The target is a HIT domain-containing protein from a marine metagenome. Its binding site combines the N-terminal segment and a short adjoining helix with two loop regions, one bearing a tryptophan and the other a run of glutamine, serine, valine and methionine.

Target sequence: MIREFKDTPFELKEQEILIDGEFFRVYPDAWPACDGHLLFVPKINTTECITKTLGEAIIYGDNLIKSGKIDGYNFGMNIGESAGQSVMWPHVHFIPRHKGDVEGFPGSVRLAHKGHRGSEYYGFHPEYKDEYRKAHPLLWKDEGETE

The starting design is a helical minibinder of 72 residues: MKKEKIYRVIRATFRAMKEDYGHPPKPENLADALIESGLLRDPSGNKEAAYRSARRNMREFERILKRIEREE

Co-folded model of the target and the binder:
């Protein structure tokens, strides 16, 4: 990890700071997945500051739900090479969600890992089975739950 | 000013990846850091074009990385 905030891409960022708090900043993601995809960035790389920054993302998302601006949210961090971290400073992705956003099975966070077990969901909810089979033809043939 | 910011982003990324991952950054890692800082952008918003630009500039990035290594 980068040791000090002043040396991070986030301090050097040329994009607009949406919120500049005492211990964190909020930016639009430079490669957004959707409108309102934000990054919540701690100013200090400590567990304490990171935890407080996670809390700010929750407060932000809950307030947007209360005001009716979004229907839900996902949030999280990529920590370490094995999780795909490329920007070497902790940052919390905030991804707003709207009705109808879920495609396929629920449990969107599981999709971050190839072991997400989507085939077991379709065993419980046959109405999505055909879509899954089209997307994963080899996995369906090798599915062992019928055994 | 912008050039100095580019050097600082490259230096910080190099040090962090070498310490944490045990290897120097790849062109894609540098591109990601520069995109996030707003110092590398493609008007079309095409991330693949940004990665191609980073690969084309790899010799320049390598010179910067070697200078950082000498100073450390």
């Amino acid at each position: 990890m980068i040791r000090e905030f002043k040396d991070t891409p986030f301090e050097l960022k040329e994009q607009e700071i949406l919120i500049d708090g005492e211990f964190f900043r909020v930016y639009p993601d430079a490669w957004p997945a959707c409108d309102g995809h934000l990054l919540f960035v701690p100013k200090i790389n400590t567990t304490e500051c990171i935890t407080k920054t996670l809390g700010e993302a929750i407060i932000y998302g809950d307030n947007l739900i209360k005001s009716g601006k979004i229907d839900g949210y996902n949030f999280g961090m990529n920590i370490g090479e094995s999780a795909g971290q490329s920007v070497m400073w902790p940052h919390v992705h905030f991804i707003p969600r709207h009705k109808g956003d879920v495609e396929g099975f629920p449990g969107s966070v599981r999709l971050a890992h190839k072991g997400h077990r989507g085939s077991e969901y379709y065993g419980f909810h046959p109405e999505y089975k055909d879509e899954y089979r089209k997307a994963h033809p080899l996995l369906w043939k090798d599915e062992g739950e019928t055994e | 000013m912008k050039k100095e910011k580019i050097y600082r982003v490259i230096r910080a990324t190099f040090r962090a990846m070498k310490e944490d991952y045990g290897h120097p950054p790849k062109p894609e890692n540098l591109a990601d850091a520069l995109i996030e800082s707003g110092l590398l952008r493609d008007p079309s918003g095409n991330k693949e074009a940004a990665y191609r630009s980073a690969r084309r500039n790899m010799r320049e990035f390598e010179r910067i990385l070697k200078r950082i290594e000498r100073e450390e």

The binder's first helix lies along target M1, I2 and M88, its second passes target P9, S86 and V87, and its third reaches target W31. All structures here are models, and every effect on binding is a prediction drawn from them.

## Design 1: Y21→F

With Y21→F, predicted binding is essentially unchanged. Binder Y21, on helix 1, rests against target G80, E81 and M88 and hydrogen bonds to the backbone of target E81 and Q85. Phenylalanine keeps the ring without the hydroxyl, so the hydroxyl may be dispensable, although the variant has no reliable pose to confirm this. The starting sequence remains the working design.

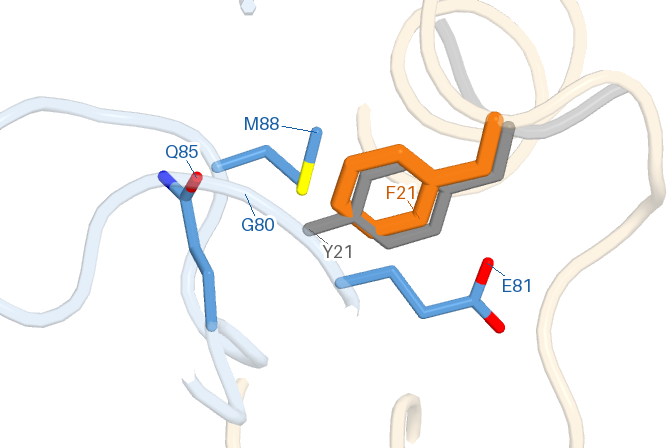
Y21→F beside target G80, E81, Q85 and M88, with the old side chain gray, the new one orange and target residues blue. In every panel, a dashed line is a polar contact in that particular model; the text follows the consensus of the predictions, so the two can differ.

## Design 2: Y21→D

Predicted affinity decreases with Y21→D. The model cannot place this variant with confidence, but aspartate removes the ring and would bring a negative charge near target E81. Either could explain why it fares worse than phenylalanine. Y21 stays.

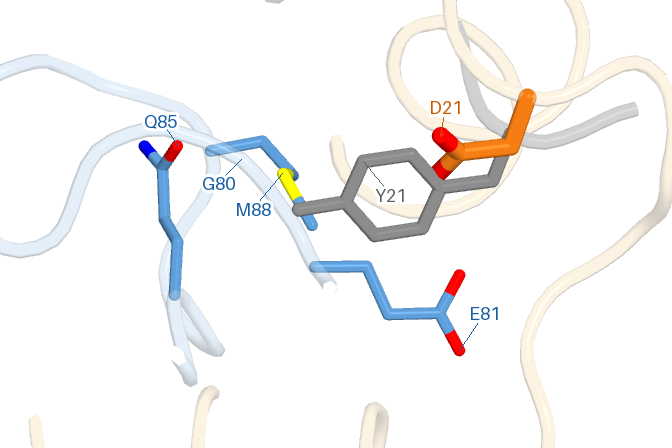
Y21→D with target G80, E81, Q85 and M88.

## Design 3: R8→L, Y21→F, S37→G

Together, R8→L, Y21→F and S37→G are predicted to impair binding. Binder R8 normally touches target L12, and S37 on helix 2 touches target P9; the new pose is uncertain. Since Y21→F was neutral alone, suspicion falls on the other substitutions, and glycine could both give up a contact and loosen the helix. None is kept.

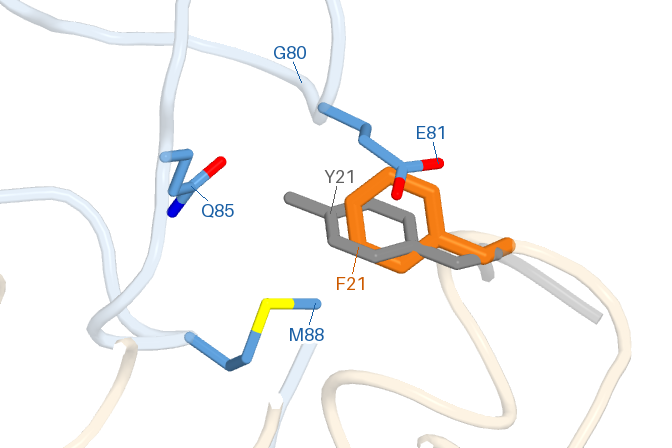
Y21→F near target G80, E81, Q85 and M88, with the variant laid onto the earlier pose.

## Design 4: R8→F, A12→V, S37→E

Computed binding goes down with R8→F, A12→V and S37→E. Binder A12 sits against target I2 and D7, where a branched valine may not fit, and glutamate would put a charge beside the nonpolar ring of target P9. Without a dependable pose these remain guesses, and the set is dropped.

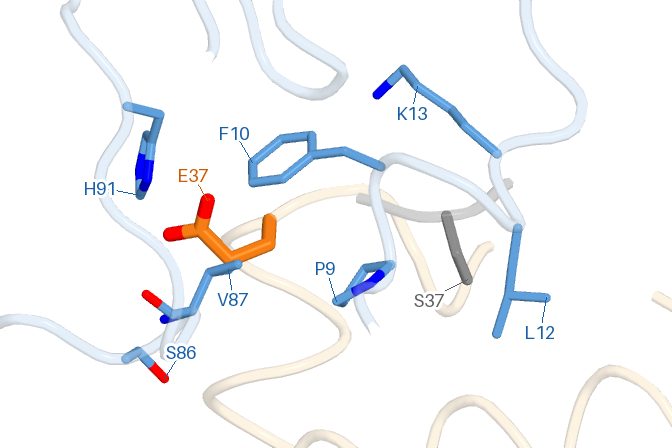
S37→E amid target P9, F10, L12, K13, S86, V87 and H91, with the variant superimposed on the earlier pose.

## Design 5: A33→F

A33→F is predicted to improve binding greatly. The binder's alanine, on helix 2, only grazes target P9 and V87, whereas phenylalanine lies firmly against both, apparently filling a hydrophobic gap.

The pose also shifts. Binder V9 meets target D7 and T8, and binder I35 gains a backbone hydrogen bond with target W31. In exchange, binder M17 leaves target S86, and Y21 loses target G80 and its bond to the target E81 backbone. This becomes the working design.

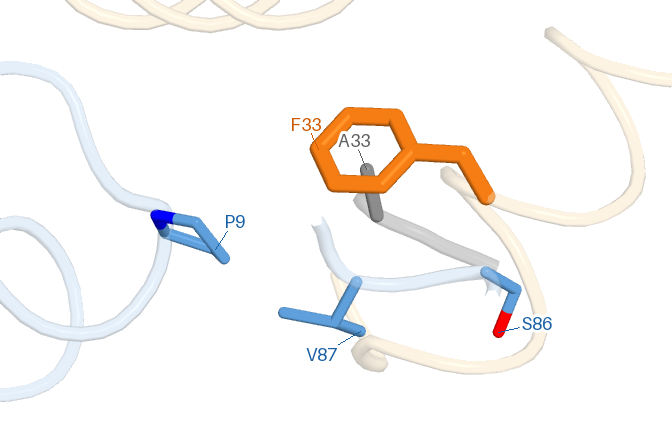
A33→F with target P9, S86 and V87.

## Design 6: K5→F, I35→R

Predicted affinity is far lower with K5→F and I35→R. In the working design, binder K5 lies along target L12, and I35 both touches and hydrogen bonds with target W31. Arginine may be a poor substitute for that compact hydrophobic contact, but no trustworthy pose emerges and the two effects cannot be separated. Both are discarded.

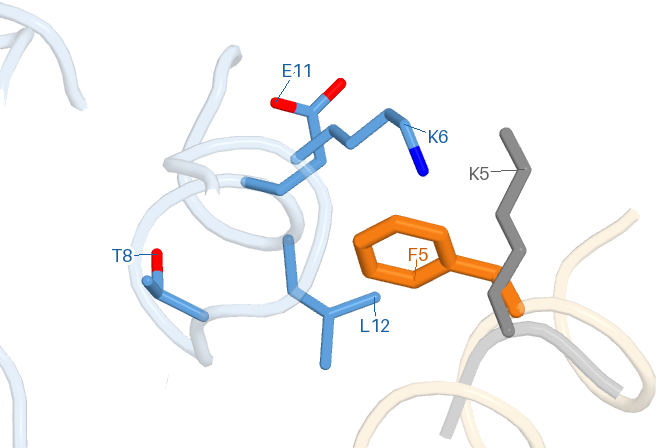
K5→F near target K6, T8, E11 and L12.

## Design 7: M17→Y, R41→K

With M17→Y and R41→K, predicted affinity increases. In the loop after helix 2, binder K41 preserves the arginine's hydrogen bond to the target A30 backbone and its contact with target W31, and now also nestles against A30. Binder Y17 only brushes target E81 and M88, giving up the methionine's closer contact with M88.

Nearby, binder T13 reaches target M88, and Y21 recovers target G80 and the E81 backbone bond. The gain may come partly from this resettling of helix 1. Both substitutions are carried forward.

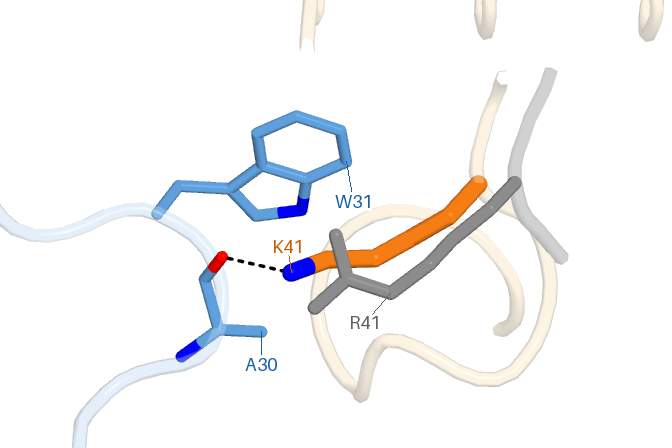
R41→K beside target A30 and W31.

## Design 8: T13→I, F33→H, K47→D

Computed binding goes down sharply with T13→I, F33→H and K47→D, and the pose becomes uncertain. The original binder residues touch target M88, the P9/V87 patch and W31, respectively. A smaller, more polar histidine plausibly undoes what F33 gained, while aspartate lacks the long aliphatic stem that lysine can lay along a tryptophan. The working design stands.

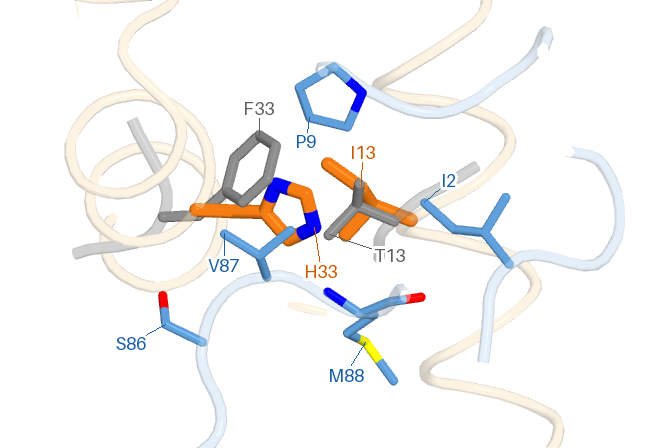
F33→H and T13→I with target I2, P9, S86, V87 and M88.

## Design 9: N46→S

N46→S leaves predicted binding about the same. Either side chain in this binder loop only skims target W31, and a new contact between binder M1 and target L12 brings no evident benefit. The position seems peripheral, and N46 is retained at this step.

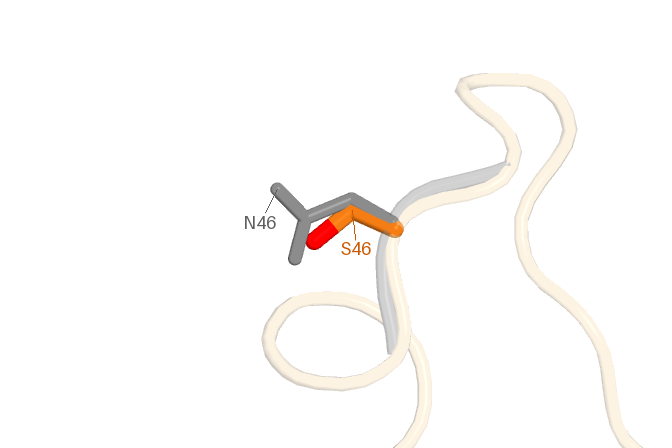
N46→S, with no target residue close enough to be drawn.

## Design 10: T13→N, H23→R, N46→S

Predicted binding is improved by T13→N, H23→R and N46→S. Where threonine simply touched target M88, binder N13 contacts target I2 as well and hydrogen bonds to the backbone of target S86 and M88. An amide suits such an exposed stretch of main chain. Binder R23, in the loop after helix 1, replaces the histidine's hydrogen bond to target E81 with a salt bridge.

Binder V9 loses target D7, and binder E36 loses target S86. S46 remains marginal and was neutral alone, so the gain probably comes from N13, R23 or both. All three enter the working design.

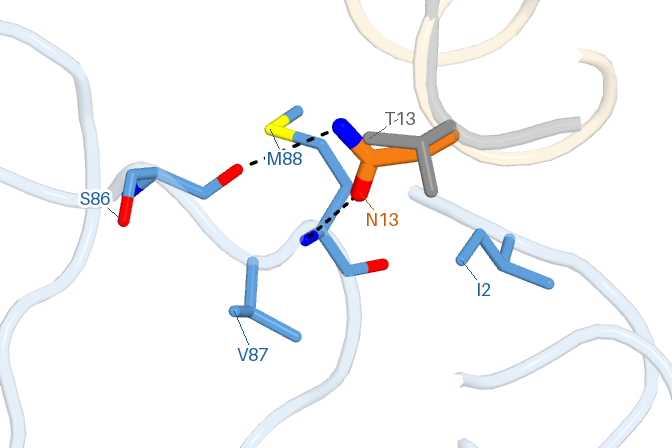
T13→N with target I2, S86, V87 and M88.

## Design 11: V9→H, N13→I

Predicted affinity decreases steeply with V9→H and N13→I. Binder H9 trades the valine's contact with target P9 for new ones, including hydrogen bonds to target E11 and the D7 backbone. Binder I13 still touches target M88 but loses target I2 and the bonds to the S86 and M88 backbone, which its hydrocarbon side chain cannot make. That loss is a likely cause, though histidine may contribute. Neither is kept.

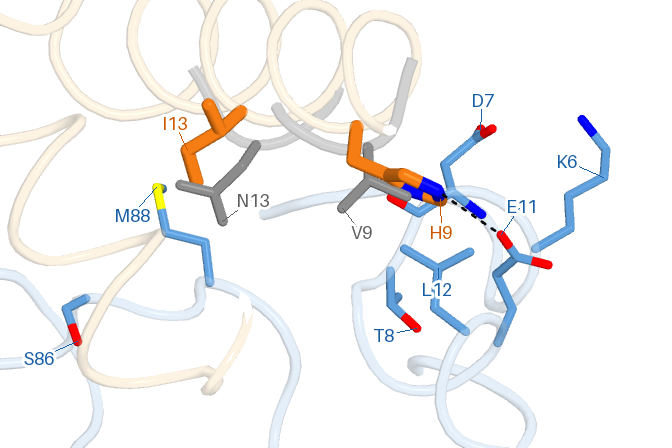
V9→H and N13→I among target K6, D7, T8, E11, L12, S86 and M88.

## Design 12: I35→L

I35→L lowers predicted affinity. Binder L35 makes only glancing contact with target A30 and W31, and the backbone hydrogen bond with W31 disappears, as does binder A12's contact with target I2. New contacts from binder F33 to target S86 and from L39 to target P9 do not compensate. Because the two side chains are isomers, shape seems to matter here, and I35 stays.

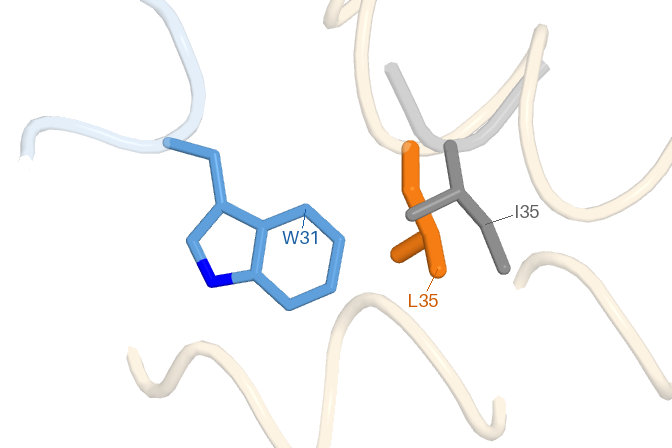
I35→L beside target W31.

## Design 13: Y21→P, F33→Y, E36→D

The combination of Y21→P, F33→Y and E36→D is predicted to impair binding severely, and yields no convincing pose. Proline removes the ring at binder position 21 and may distort the end of helix 1, while tyrosine brings a hydroxyl to the nonpolar target P9/V87 patch. Binder E36 had only faint contacts with target A30, W31 and S86, making it a less obvious suspect. All three are set aside.

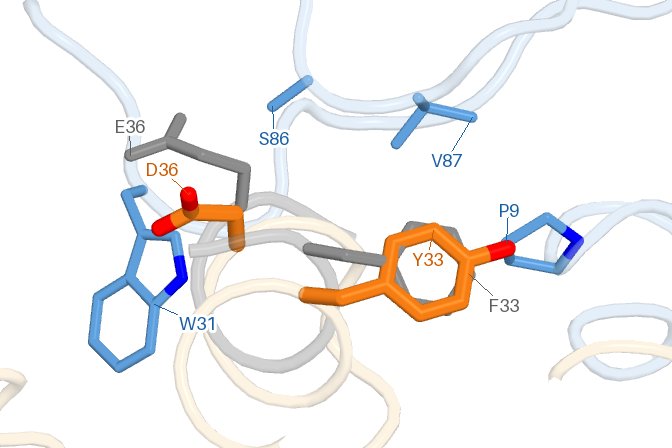
F33→Y and E36→D with target P9, W31, S86 and V87.

## Design 14: Y17→I, D20→S, R23→K

With Y17→I, D20→S and R23→K, predicted binding is greatly reduced. In the working design, binder Y17 now hydrogen bonds to target E81 and R23 forms a salt bridge with it; neither replacement holds a stable contact with the target. Binder S20 loses the aspartate's bond to the target M1 backbone and only skims target E81, Q85 and M88.

Binder N13 also exchanges its bonds to target S86 and M88 for one to the target D7 backbone. The polar network along helix 1 appears to unravel, so the set is not adopted.

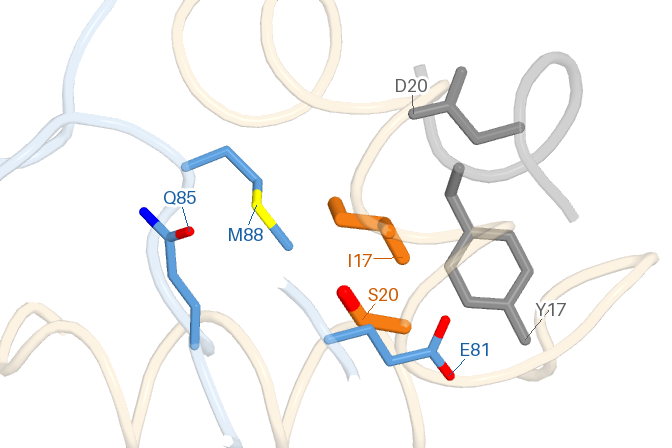
D20→S and Y17→I near target E81, Q85 and M88, with the old binder laid onto the new pose.

## Design 15: R8→L, A16→L, A50→S

Predicted affinity is lower with R8→L, A16→L and A50→S. Binder L8 cannot keep the salt bridge that R8 makes with target D7 in the working design. Binder L16 retains target M88 but loses M1 and I2, while S50 touches target W31 as alanine did.

Binder A12 and N13 also lose target I2, and D20 loses its bond to target M1. This suggests that the bulkier residue at position 16 pushes helix 1 away from the target's N-terminus. The working design is unchanged.

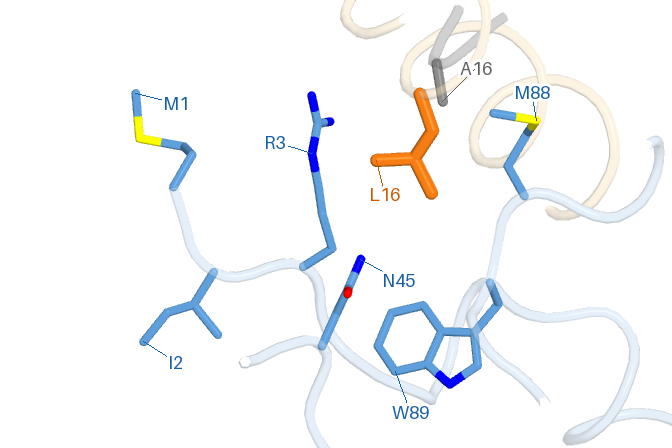
A16→L with target M1, I2, R3, N45, M88 and W89.

## Design 16: Y21→N, S37→Q

Computed binding goes down with Y21→N and S37→Q. Binder Q37 keeps the serine's contacts with target P9 and K13, adding a further hydrogen bond to K13 and a contact with target V87. Binder N21, however, only grazes target E81 and loses target G80 and M88. Farther off, binder K41 loses its bond to target A30, and A50 leaves target W31. The missing ring is a plausible cause, consistent with Y21→D, and the pair is dropped.

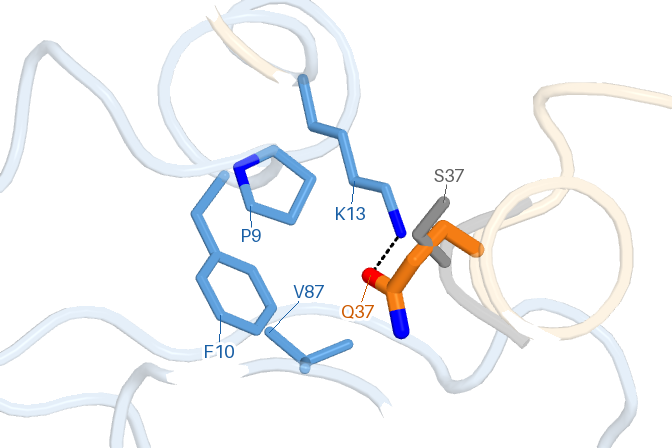
S37→Q with target P9, F10, K13 and V87.

## The final design

Design 10 is the best overall, carrying T13→N, M17→Y, H23→R, A33→F, R41→K and N46→S. Its interface is modeled with confidence, and its predicted affinity is far higher than that of the starting design.

Final sequence: MKKEKIYRVIRANFRAYKEDYGRPPKPENLADFLIESGLLKDPSGSKEAAYRSARRNMREFERILKRIEREE

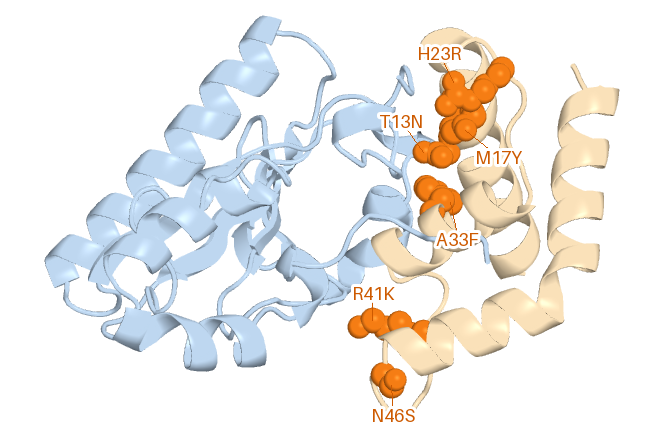
The final complex, with the target pale blue, the binder pale orange and side chains that differ from the start as orange spheres.

## What this target wants

The predictions favor phenylalanine at binder position 33 against target P9 and V87, the clearest single gain. They also favor an aromatic ring at position 21 against target G80, E81 and M88, and isoleucine over leucine at position 35 beside target W31. Binder K41, K47 and A50 complete the contacts with that tryptophan.

Along helix 1 the evidence comes from grouped substitutions and is less certain. It favors asparagine at binder position 13 for the target S86 and M88 backbone, aspartate at 20 for the target M1 backbone, and tyrosine at 17 and arginine at 23 for target E81. Small residues at 12 and 16 appear to let the helix lie close to target I2.

The models argue against losing the ring at 21 and, more tentatively, against more polar rings at 33, isoleucine at 13 and added bulk at 12 or 16.